The target is a cupin type-2 domain-containing protein from Haloferax sulfurifontis.

Target sequence: MVEHAALADLPPVMHASVFETDRPKTVRLRLEAGDEVPAHSHPGFDIVFHVVDGRMELTLDGETHEVAAGELMRFGGDRDISPRAPVDCSAVLVFAPTADD

Starting nanobody, numbered sequentially like the target: QVQLVESGGGLVQAGGSLRLSCTASGRTSLLSVMAWFRQAPGKERDRVSAIDYSERSIWYHDSVKGRFTISRDNAKNTVYLQMNSLKPEDTAVYYCAATPWPDIDLPDQYHYWGQGTQVTVSS

Predicted complex (target, then binder):
């Protein structure tokens, strides 16, 4: 099955599922300036974090990375993850299941 | 950031109906999934029903399927639980909860909670 989505059509919520399938799970994160997502984790997944608009400050295990529009990061979901918005911003996150170790 | 206020609890006879409401205020973009939980005395708090923002994903606990209906009015930032055919076993404090996460299948990631409203079903 092929799905097609426009980010502009997604619900006006901070985290919106982009597709109905969870293979891969794809989420649009939208933050307003001053927003912070409390630290959380996604065990069992690796995450591709693609900032589409604005810029974000992404804290992973207490270390902060700035990610601007057009930039991507990839990291393991077993970390403590806390995005923060210095400006209005959005990102697309893709969740890839980790292989068994 | 988000405050959730429940209403509509009370005492009702078995077989009766009650409608719970929960109105959210503050940062409503944080309300991707809204849910009802309940906790009876001496028991763990259990999820009763959940609904996502689009109203396309809805979950019910098996013990309430066919009797309870969840709905939401996004314009009013309100979630409802219509409870029909009530049984004494439905007696509990009912809590409204919300999460910014879109996955309805993640019952342990609710960040925002109301204070609860008592529902008592007499035999």
């Amino acid at each position: 099955m092929v799905e097609h989505a426009a980010l502009a059509d997604l619900p006006p919520v901070m985290h919106a599922s982009v597709f109905e399938t969870d293979r891969p799970k794809t989420v649009r994160l939208r933050l307003e300036a001053g927003d912070e997502v409390p630290a959380h984790s996604h065990p069992g997944f690796d995450i591709v974090f693609h900032v589409v608009d604005g810029r974000m400050e992404l804290t992973l295990d207490g270390e902060t990375h700035e990610v601007a529009a057009g930039e991507l990061m990839r990291f393991g979901g077993d970390r403590d993850i806390s995005p923060r918005a210095p400006v209005d911003c959005s990102a697309v996150l893709v969740f890839a299941p980790t292989a068994d170790d | 950031q988000v405050q959730l206020v429940e209403s509509g609890g009370g005492l009702v006879q078995a077989g009766g109906s009650l409608r719970l409401s929960c109105t959210a205020s503050g940062r409503t973009s944080l309300l991707s999934v809204m849910a009802w939980f309940r906790q009876a005395p001496g028991k763990e708090r259990d999820r009763v029903s959940a609904i996502d923002y689009s109203e396309r994903s809805i979950w019910y606990h098996d013990s309430v399927k066919g009797r309870f209906t969840i709905s939401r009015d996004n314009a009013k930032n309100t979630v409802y639980l219509q409870m029909n055919s009530l049984k004494p076993e439905d007696t509990a404090v009912y809590y409204c909860a919300a999460t910014p996460w879109p996955d309805i299948d993640l019952p342990d990631q609710y960040h925002y909670w109301g204070q609860g409203t008592q529902v008592t079903v007499s035999s």

All structures and effects on binding here are computer predictions, not measurements.

What happens when the binder takes Arg27→Tyr/Tyr53→His/Pro102→Thr? Computed binding goes down, and the starting design stays. Neither version is placed reliably on the target, so contacts cannot explain the loss.

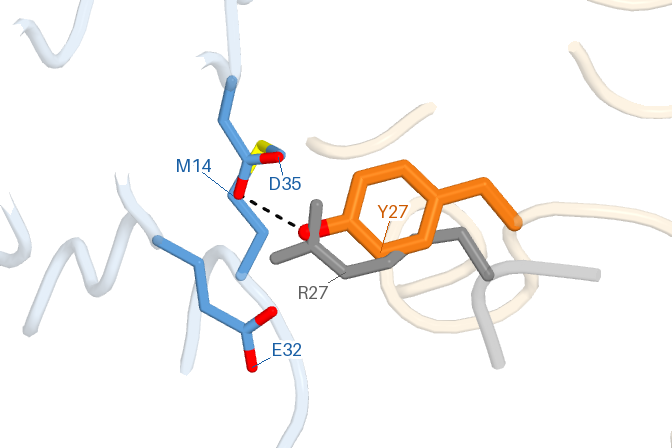
Arg27→Tyr near target Met14, Glu32 and Asp35, with the old side chain gray, the new one orange and target residues blue. Here and below, any dashes link polar atoms that lie close in one sampled model; the text follows the consensus of the predictions, so the two can differ.

How does His111→Thr, in CDR3, fare? The mutant is predicted to bind better and becomes the best design so far. The nanobody now settles into a credible position, but Thr111 makes no lasting contact with the target, leaving the reason unclear.

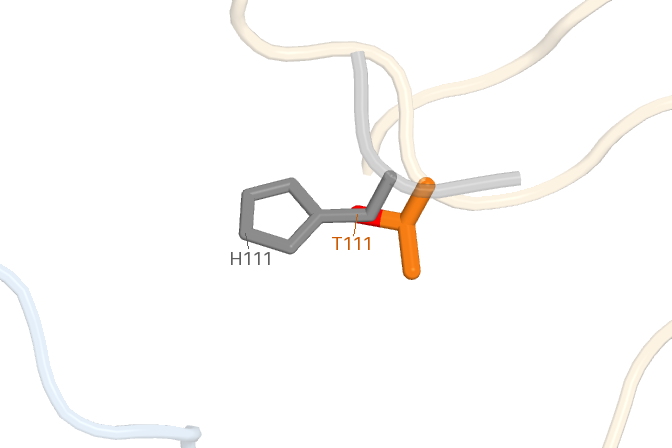
His111→Thr, with no target residue close enough to draw.

What does Arg27→Ser do in CDR1? It brings a large predicted loss and is dropped. Arg27 lies against target Glu32 and forms salt bridges with it and Asp35, whereas the mutant has no dependable placement. Serine, short and neutral, probably cannot hold this acidic patch.

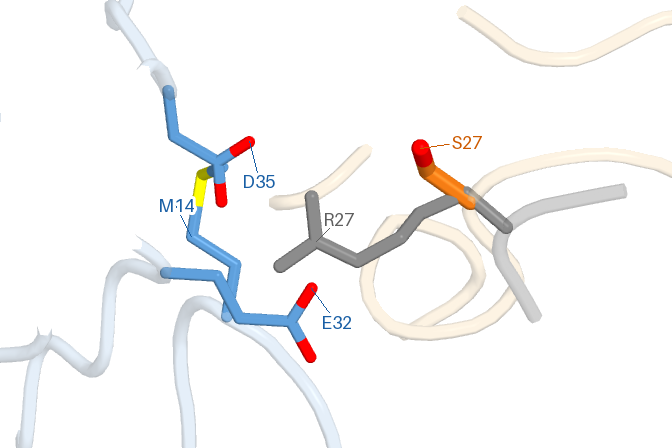
Arg27→Ser beside target Met14, Glu32 and Asp35.

And Pro100→Ser, in CDR3? Computed binding goes up, and the substitution is kept. Like proline, serine hydrogen-bonds through its backbone to target His15, but it also rests against target Met14. Removing the rigid ring may let the loop fit more closely.

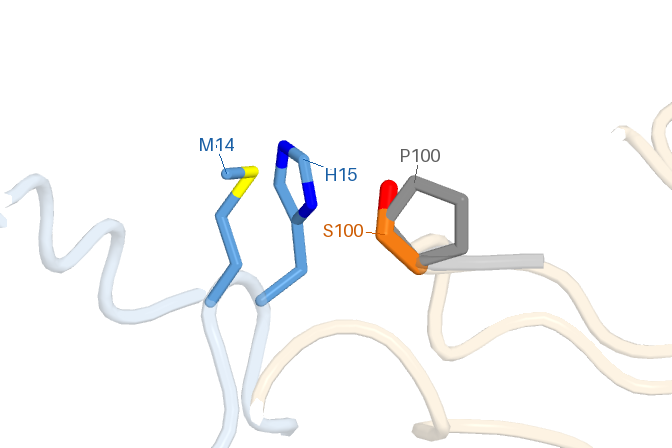
Pro100→Ser with target Met14 and His15.

What comes of Ser29→Tyr/Leu30→Arg in CDR1? This mutant is predicted to bind far more tightly and becomes the best design so far. Tyr29 keeps serine's contact with target Val13 and its backbone hydrogen bond with Met14. It also spreads over target Met14, Arg30, Leu31, Glu32 and Asp35, hydrogen-bonding to Asp35 and the Glu32 backbone. Binder Arg30 touches Met14 as leucine does and adds a salt bridge to Asp35.

Elsewhere, binder Arg27 leans on target Asp35 and Ser100 gains a hydrogen bond to target His15, while CDR3 lets go of target Lys25 and Val27. A fuller grip on the acidic patch probably outweighs those losses, though neither substitution can be credited alone.

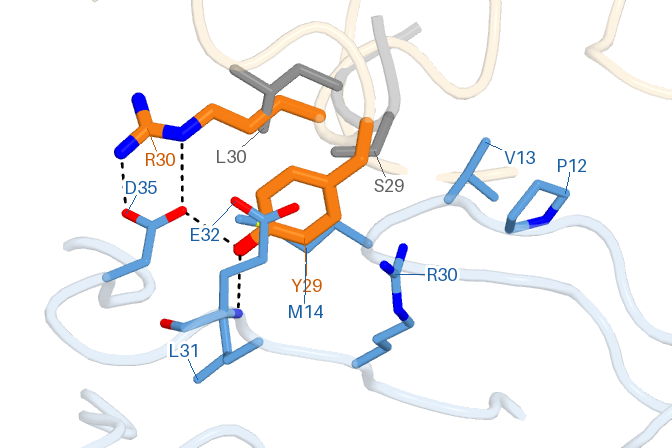
Ser29→Tyr/Leu30→Arg among target Val13, Met14, Arg30, Leu31, Glu32 and Asp35.

How does the design respond to Ser57→Lys in CDR2? Predicted binding is about the same, so serine stays. Lysine forms a salt bridge with target Glu20 where serine has no stable partner. The cost of taking charged groups out of water may cancel the attraction.

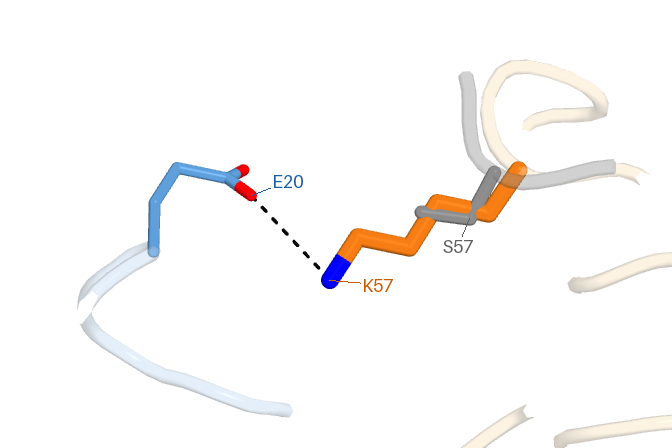
Ser57→Lys beside target Glu20.

What about Ser32→Leu/Trp101→Leu/Pro102→Tyr? The mutant is far inferior by the score and is set aside. Beforehand, Ser32 touches target Val13 and hydrogen-bonds to the His15 backbone, Trp101 lies against target His15, His40 and His42, and Pro102 sits on the target strand from His15 to Ser17. Afterward, no reliable complex emerges. Crowding or loss of the broad tryptophan ring could be responsible.

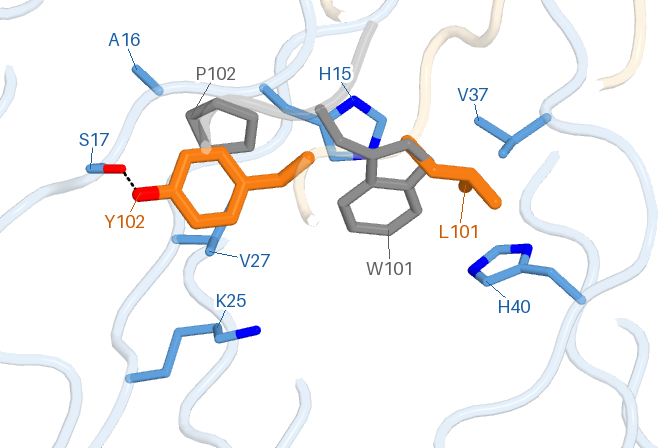
Trp101→Leu/Pro102→Tyr with target residues including His15, Ala16, Ser17 and His40.

What follows from Arg30→Asn in the binder? Computed binding falls steeply, so arginine remains. Arginine lies along target Met14 and pairs with Asp35, while with asparagine the binder's position becomes uncertain. The shorter, neutral amide seems ill suited to either job.

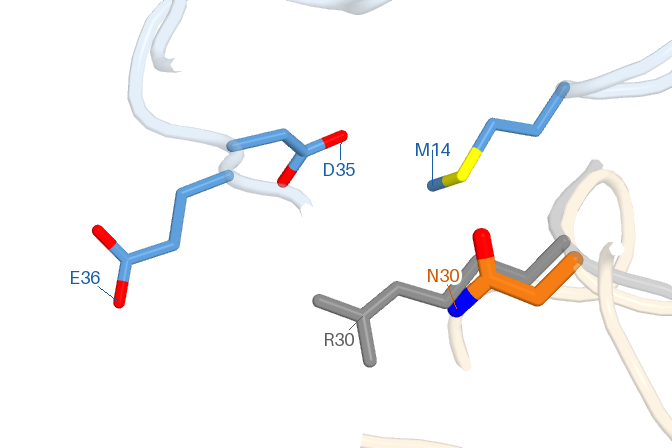
Binder Arg30→Asn near target Met14, Asp35 and Glu36.

Where does Ser57→Lys/Ile104→Val lead? The mutant is roughly level by the score and is not adopted. Lys57 again reaches target Glu20, and CDR3 position 104 has no consistent contact with either side chain. Binder Ser100 gains a backbone-to-backbone hydrogen bond with target His15, while Arg27 loses its bridge to target Glu32.

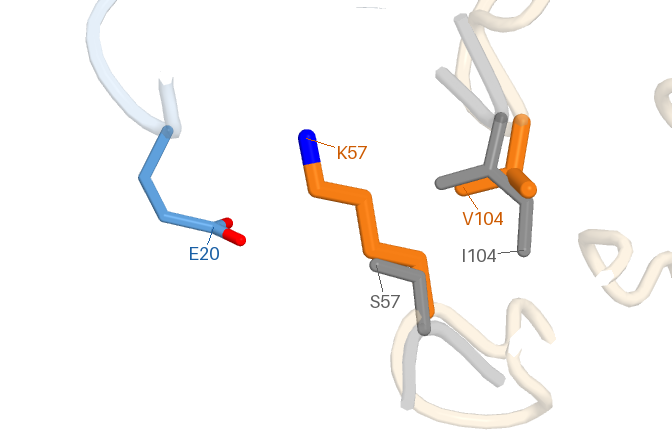
Ser57→Lys/Ile104→Val with target Glu20.

How does the binder do with Tyr29→Phe/Arg30→Leu? It is predicted to bind far more weakly, and both are discarded. Phe29 retains contacts only with target Val13 and Met14. Leu30 still touches Met14 but cannot pair with target Asp35, and binder Arg27 stops resting on that aspartate. Losing the hydroxyl and the charge together probably loosens CDR1 from the acidic patch.

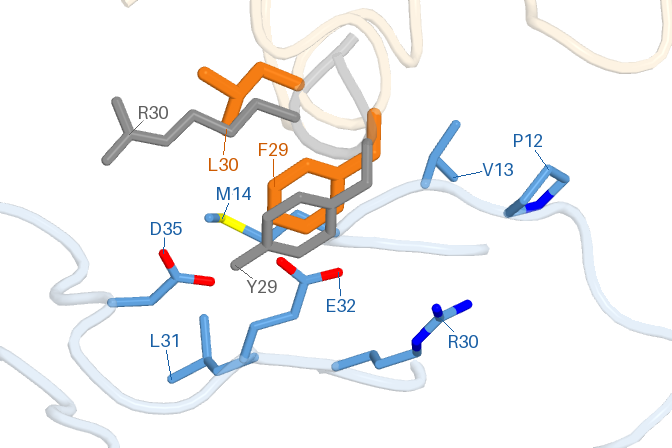
Tyr29→Phe/Arg30→Leu with target residues including Val13, Met14, Glu32 and Asp35.

What is the effect of binder substitutions Leu31→Ile/Ser54→Thr/Ser57→Lys? They give a predicted gain, making this the best design so far. Ile31 grazes target Val13 as leucine does, Thr54 newly brushes target Pro11, and Lys57 pairs with target Glu20. Meanwhile, binder Tyr29 and Ser32 ease away from Val13, and Arg27 loses its bridge to target Glu32. These contacts do not readily explain the gain, especially as Lys57 alone makes little difference.

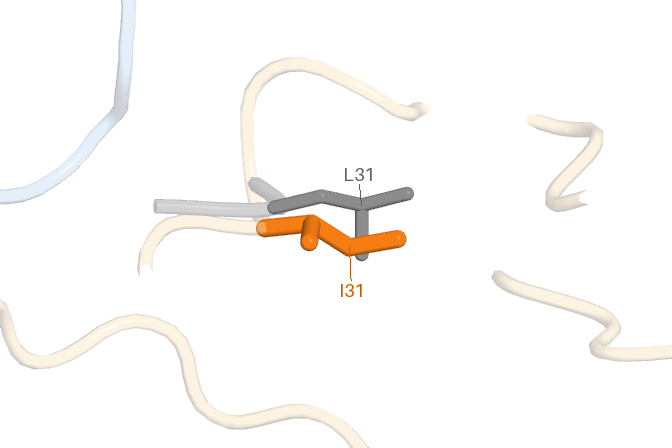
Binder Leu31→Ile, with no target residue near enough to show.

What if CDR1 receives Arg27→Gly/Tyr29→Arg? The mutant is predicted to bind worse and is not kept. Glycine gives up the hold on target Asp35. Arg29 preserves the backbone bond to target Met14 and forms salt bridges with Glu32 and Asp35, but lacks most of tyrosine's packing. Binder Ser100 also slips off Met14, while binder Arg30 gains a hydrogen bond to the target Glu36 backbone. The new polar contacts apparently do not repay what is lost.

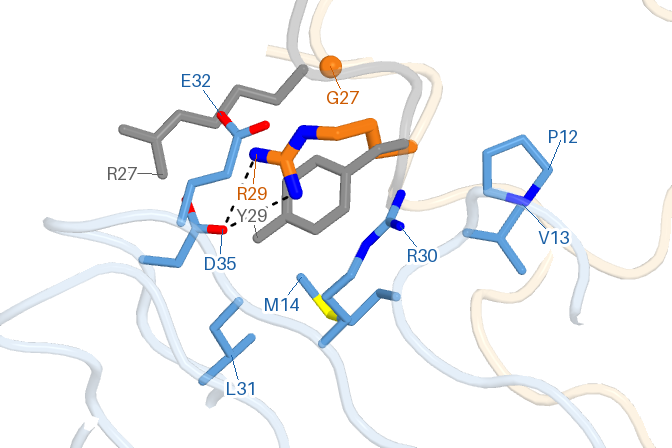
Arg27→Gly/Tyr29→Arg with target residues including Met14, Glu32 and Asp35.

How does Tyr29→Met/Ser32→Asp/Tyr53→Val turn out? The predicted loss is large, and none is carried forward. Met29 keeps only the backbone bond to target Met14, Asp32 skims the target much as serine does, and Val53 touches target Pro11 and Val13 but loses Pro12. CDR3 picks up target Lys25 and Val27, yet its Asp105 comes close to the like-charged target Asp22. Losing the tyrosine rings is a plausible cause, though the effects cannot be separated.

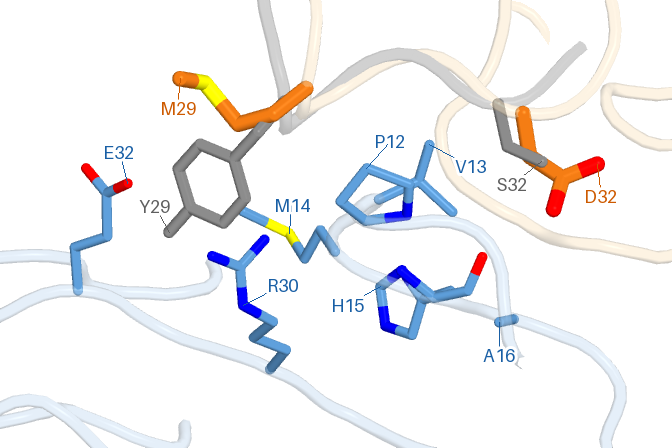
Tyr29→Met/Ser32→Asp with target residues including Val13, Met14, His15 and Ala16.

What does Tyr53→Lys do in CDR2? Computed binding goes down sharply, so tyrosine stays. Its ring covers target Pro11, Pro12 and Val13, whereas lysine meets only Val13. This nonpolar stretch probably suits a flat ring better than a flexible, charged chain. Binder Tyr29 regains Val13 and binder Arg30 bonds to the target Glu36 backbone, without making up the difference.

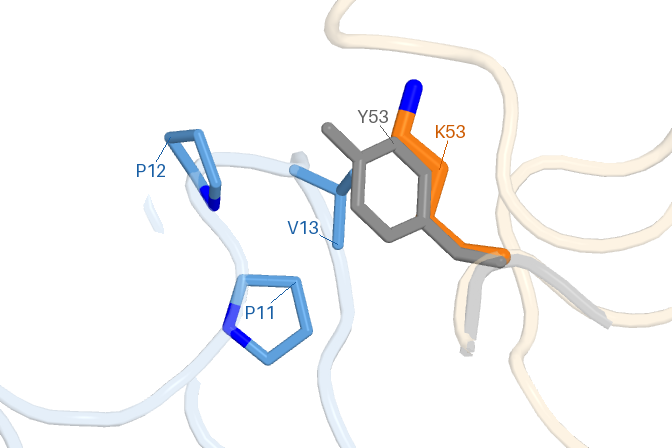
Tyr53→Lys beside target Pro11, Pro12 and Val13.

And Tyr53→Met? This mutant is far inferior by the score and is also dropped. Methionine reaches target Pro11 and Val13 but misses Pro12, as valine and lysine do. Hydrophobicity alone seems insufficient, consistent with the tendency of aromatic rings to stack against proline.

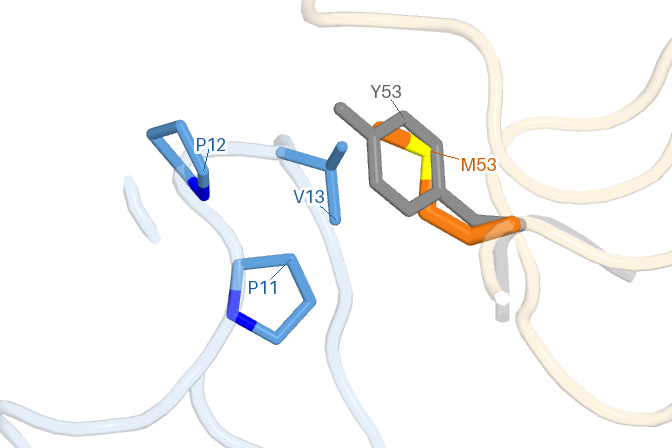
Tyr53→Met beside target Pro11, Pro12 and Val13.

What happens with binder Arg30→Leu on its own? The mutant is predicted to bind more weakly, and arginine is retained. Leucine preserves the contact with target Met14 but loses the salt bridge to Asp35. Binder Arg27, Tyr29 and Ser100 also shift or shed contacts. The charge probably matters, and the surviving Met14 contact may explain why leucine costs less than asparagine does in an earlier design.

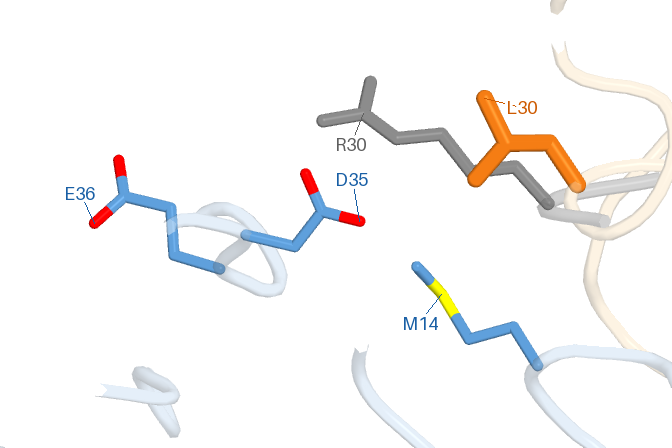
Binder Arg30→Leu near target Met14, Asp35 and Glu36.

How does Tyr29→Arg fare alone? It is predicted to bind far worse and is rejected. Arg29 keeps the backbone bond to target Met14 and pairs with Glu32, but loses tyrosine's broad packing and sits near the target's positive Arg30. Lost packing probably hurts both Arg29 mutants, and this repulsion, absent from the one with Gly27, may deepen the loss here.

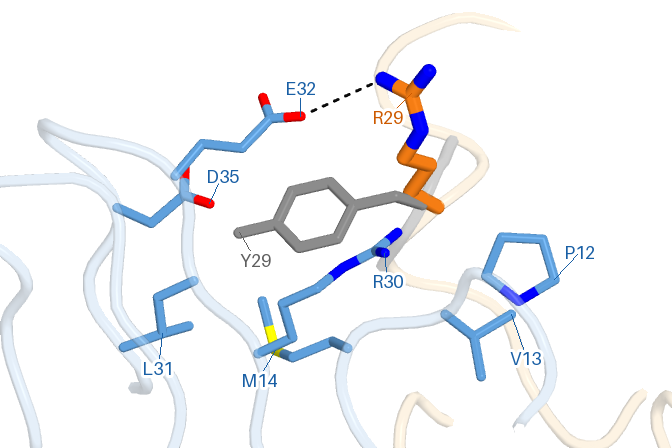
Tyr29→Arg with target residues including Met14, Arg30, Glu32 and Asp35.

What does Arg27→Asp bring? It is a predicted loss, so arginine stays. Aspartate makes no persistent contact where arginine pairs with target Asp35, and binder Tyr29 trades target Leu31 for Val13. A short, negative side chain is presumably a poor partner for an acidic loop.

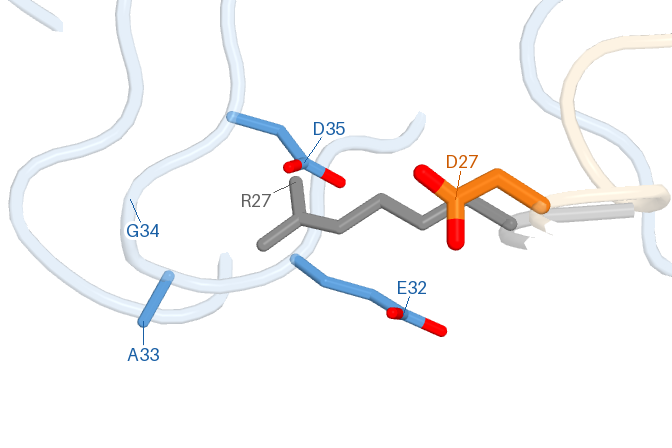
Arg27→Asp near target Glu32, Ala33, Gly34 and Asp35.

The best design overall carries Ser29→Tyr/Leu30→Arg/Leu31→Ile/Ser54→Thr/Ser57→Lys/Pro100→Ser/His111→Thr. It is predicted to bind far better than the start, with a confidently modelled interface.

Final sequence: QVQLVESGGGLVQAGGSLRLSCTASGRTYRISVMAWFRQAPGKERDRVSAIDYTERKIWYHDSVKGRFTISRDNAKNTVYLQMNSLKPEDTAVYYCAATSWPDIDLPDQYTYWGQGTQVTVSS

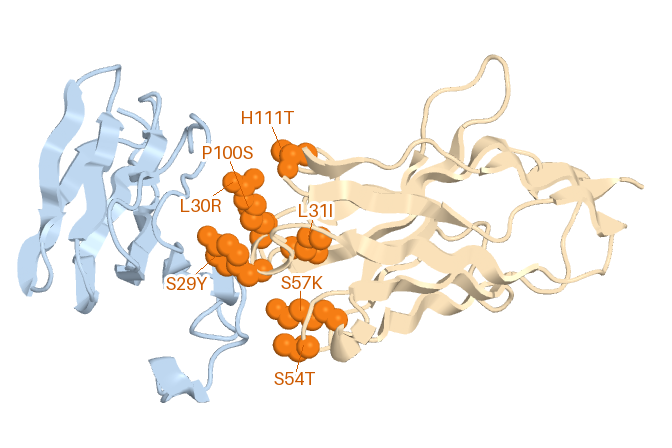
The final complex, with the target pale blue, the binder pale orange and side chains that differ from the start as orange spheres.

Against this target, the predictions favor a CDR1 that combines packing with polar contacts. That means arginines at binder positions 27 and 30 to pair with target Asp35, and tyrosine at 29 to cover target Met14 and the stretch from Arg30 to Glu32 while hydrogen-bonding to the acidic loop. In CDR2 they favor tyrosine at 53, lying over target Pro11, Pro12 and Val13. Binder Arg56 and Lys57 pair with target Glu20, although Lys57 alone offers no clear gain.

In CDR3, a small serine at 100 suits target Met14 and His15. Trp101 against the target's histidines and Pro102 on its strand look worth keeping, though neither is tested alone. The predictions argue against removing the positive charge at binder position 27 or 30, and against exchanging the tyrosine at 29 or 53 for a flexible or charged chain, even one that offers a new salt bridge.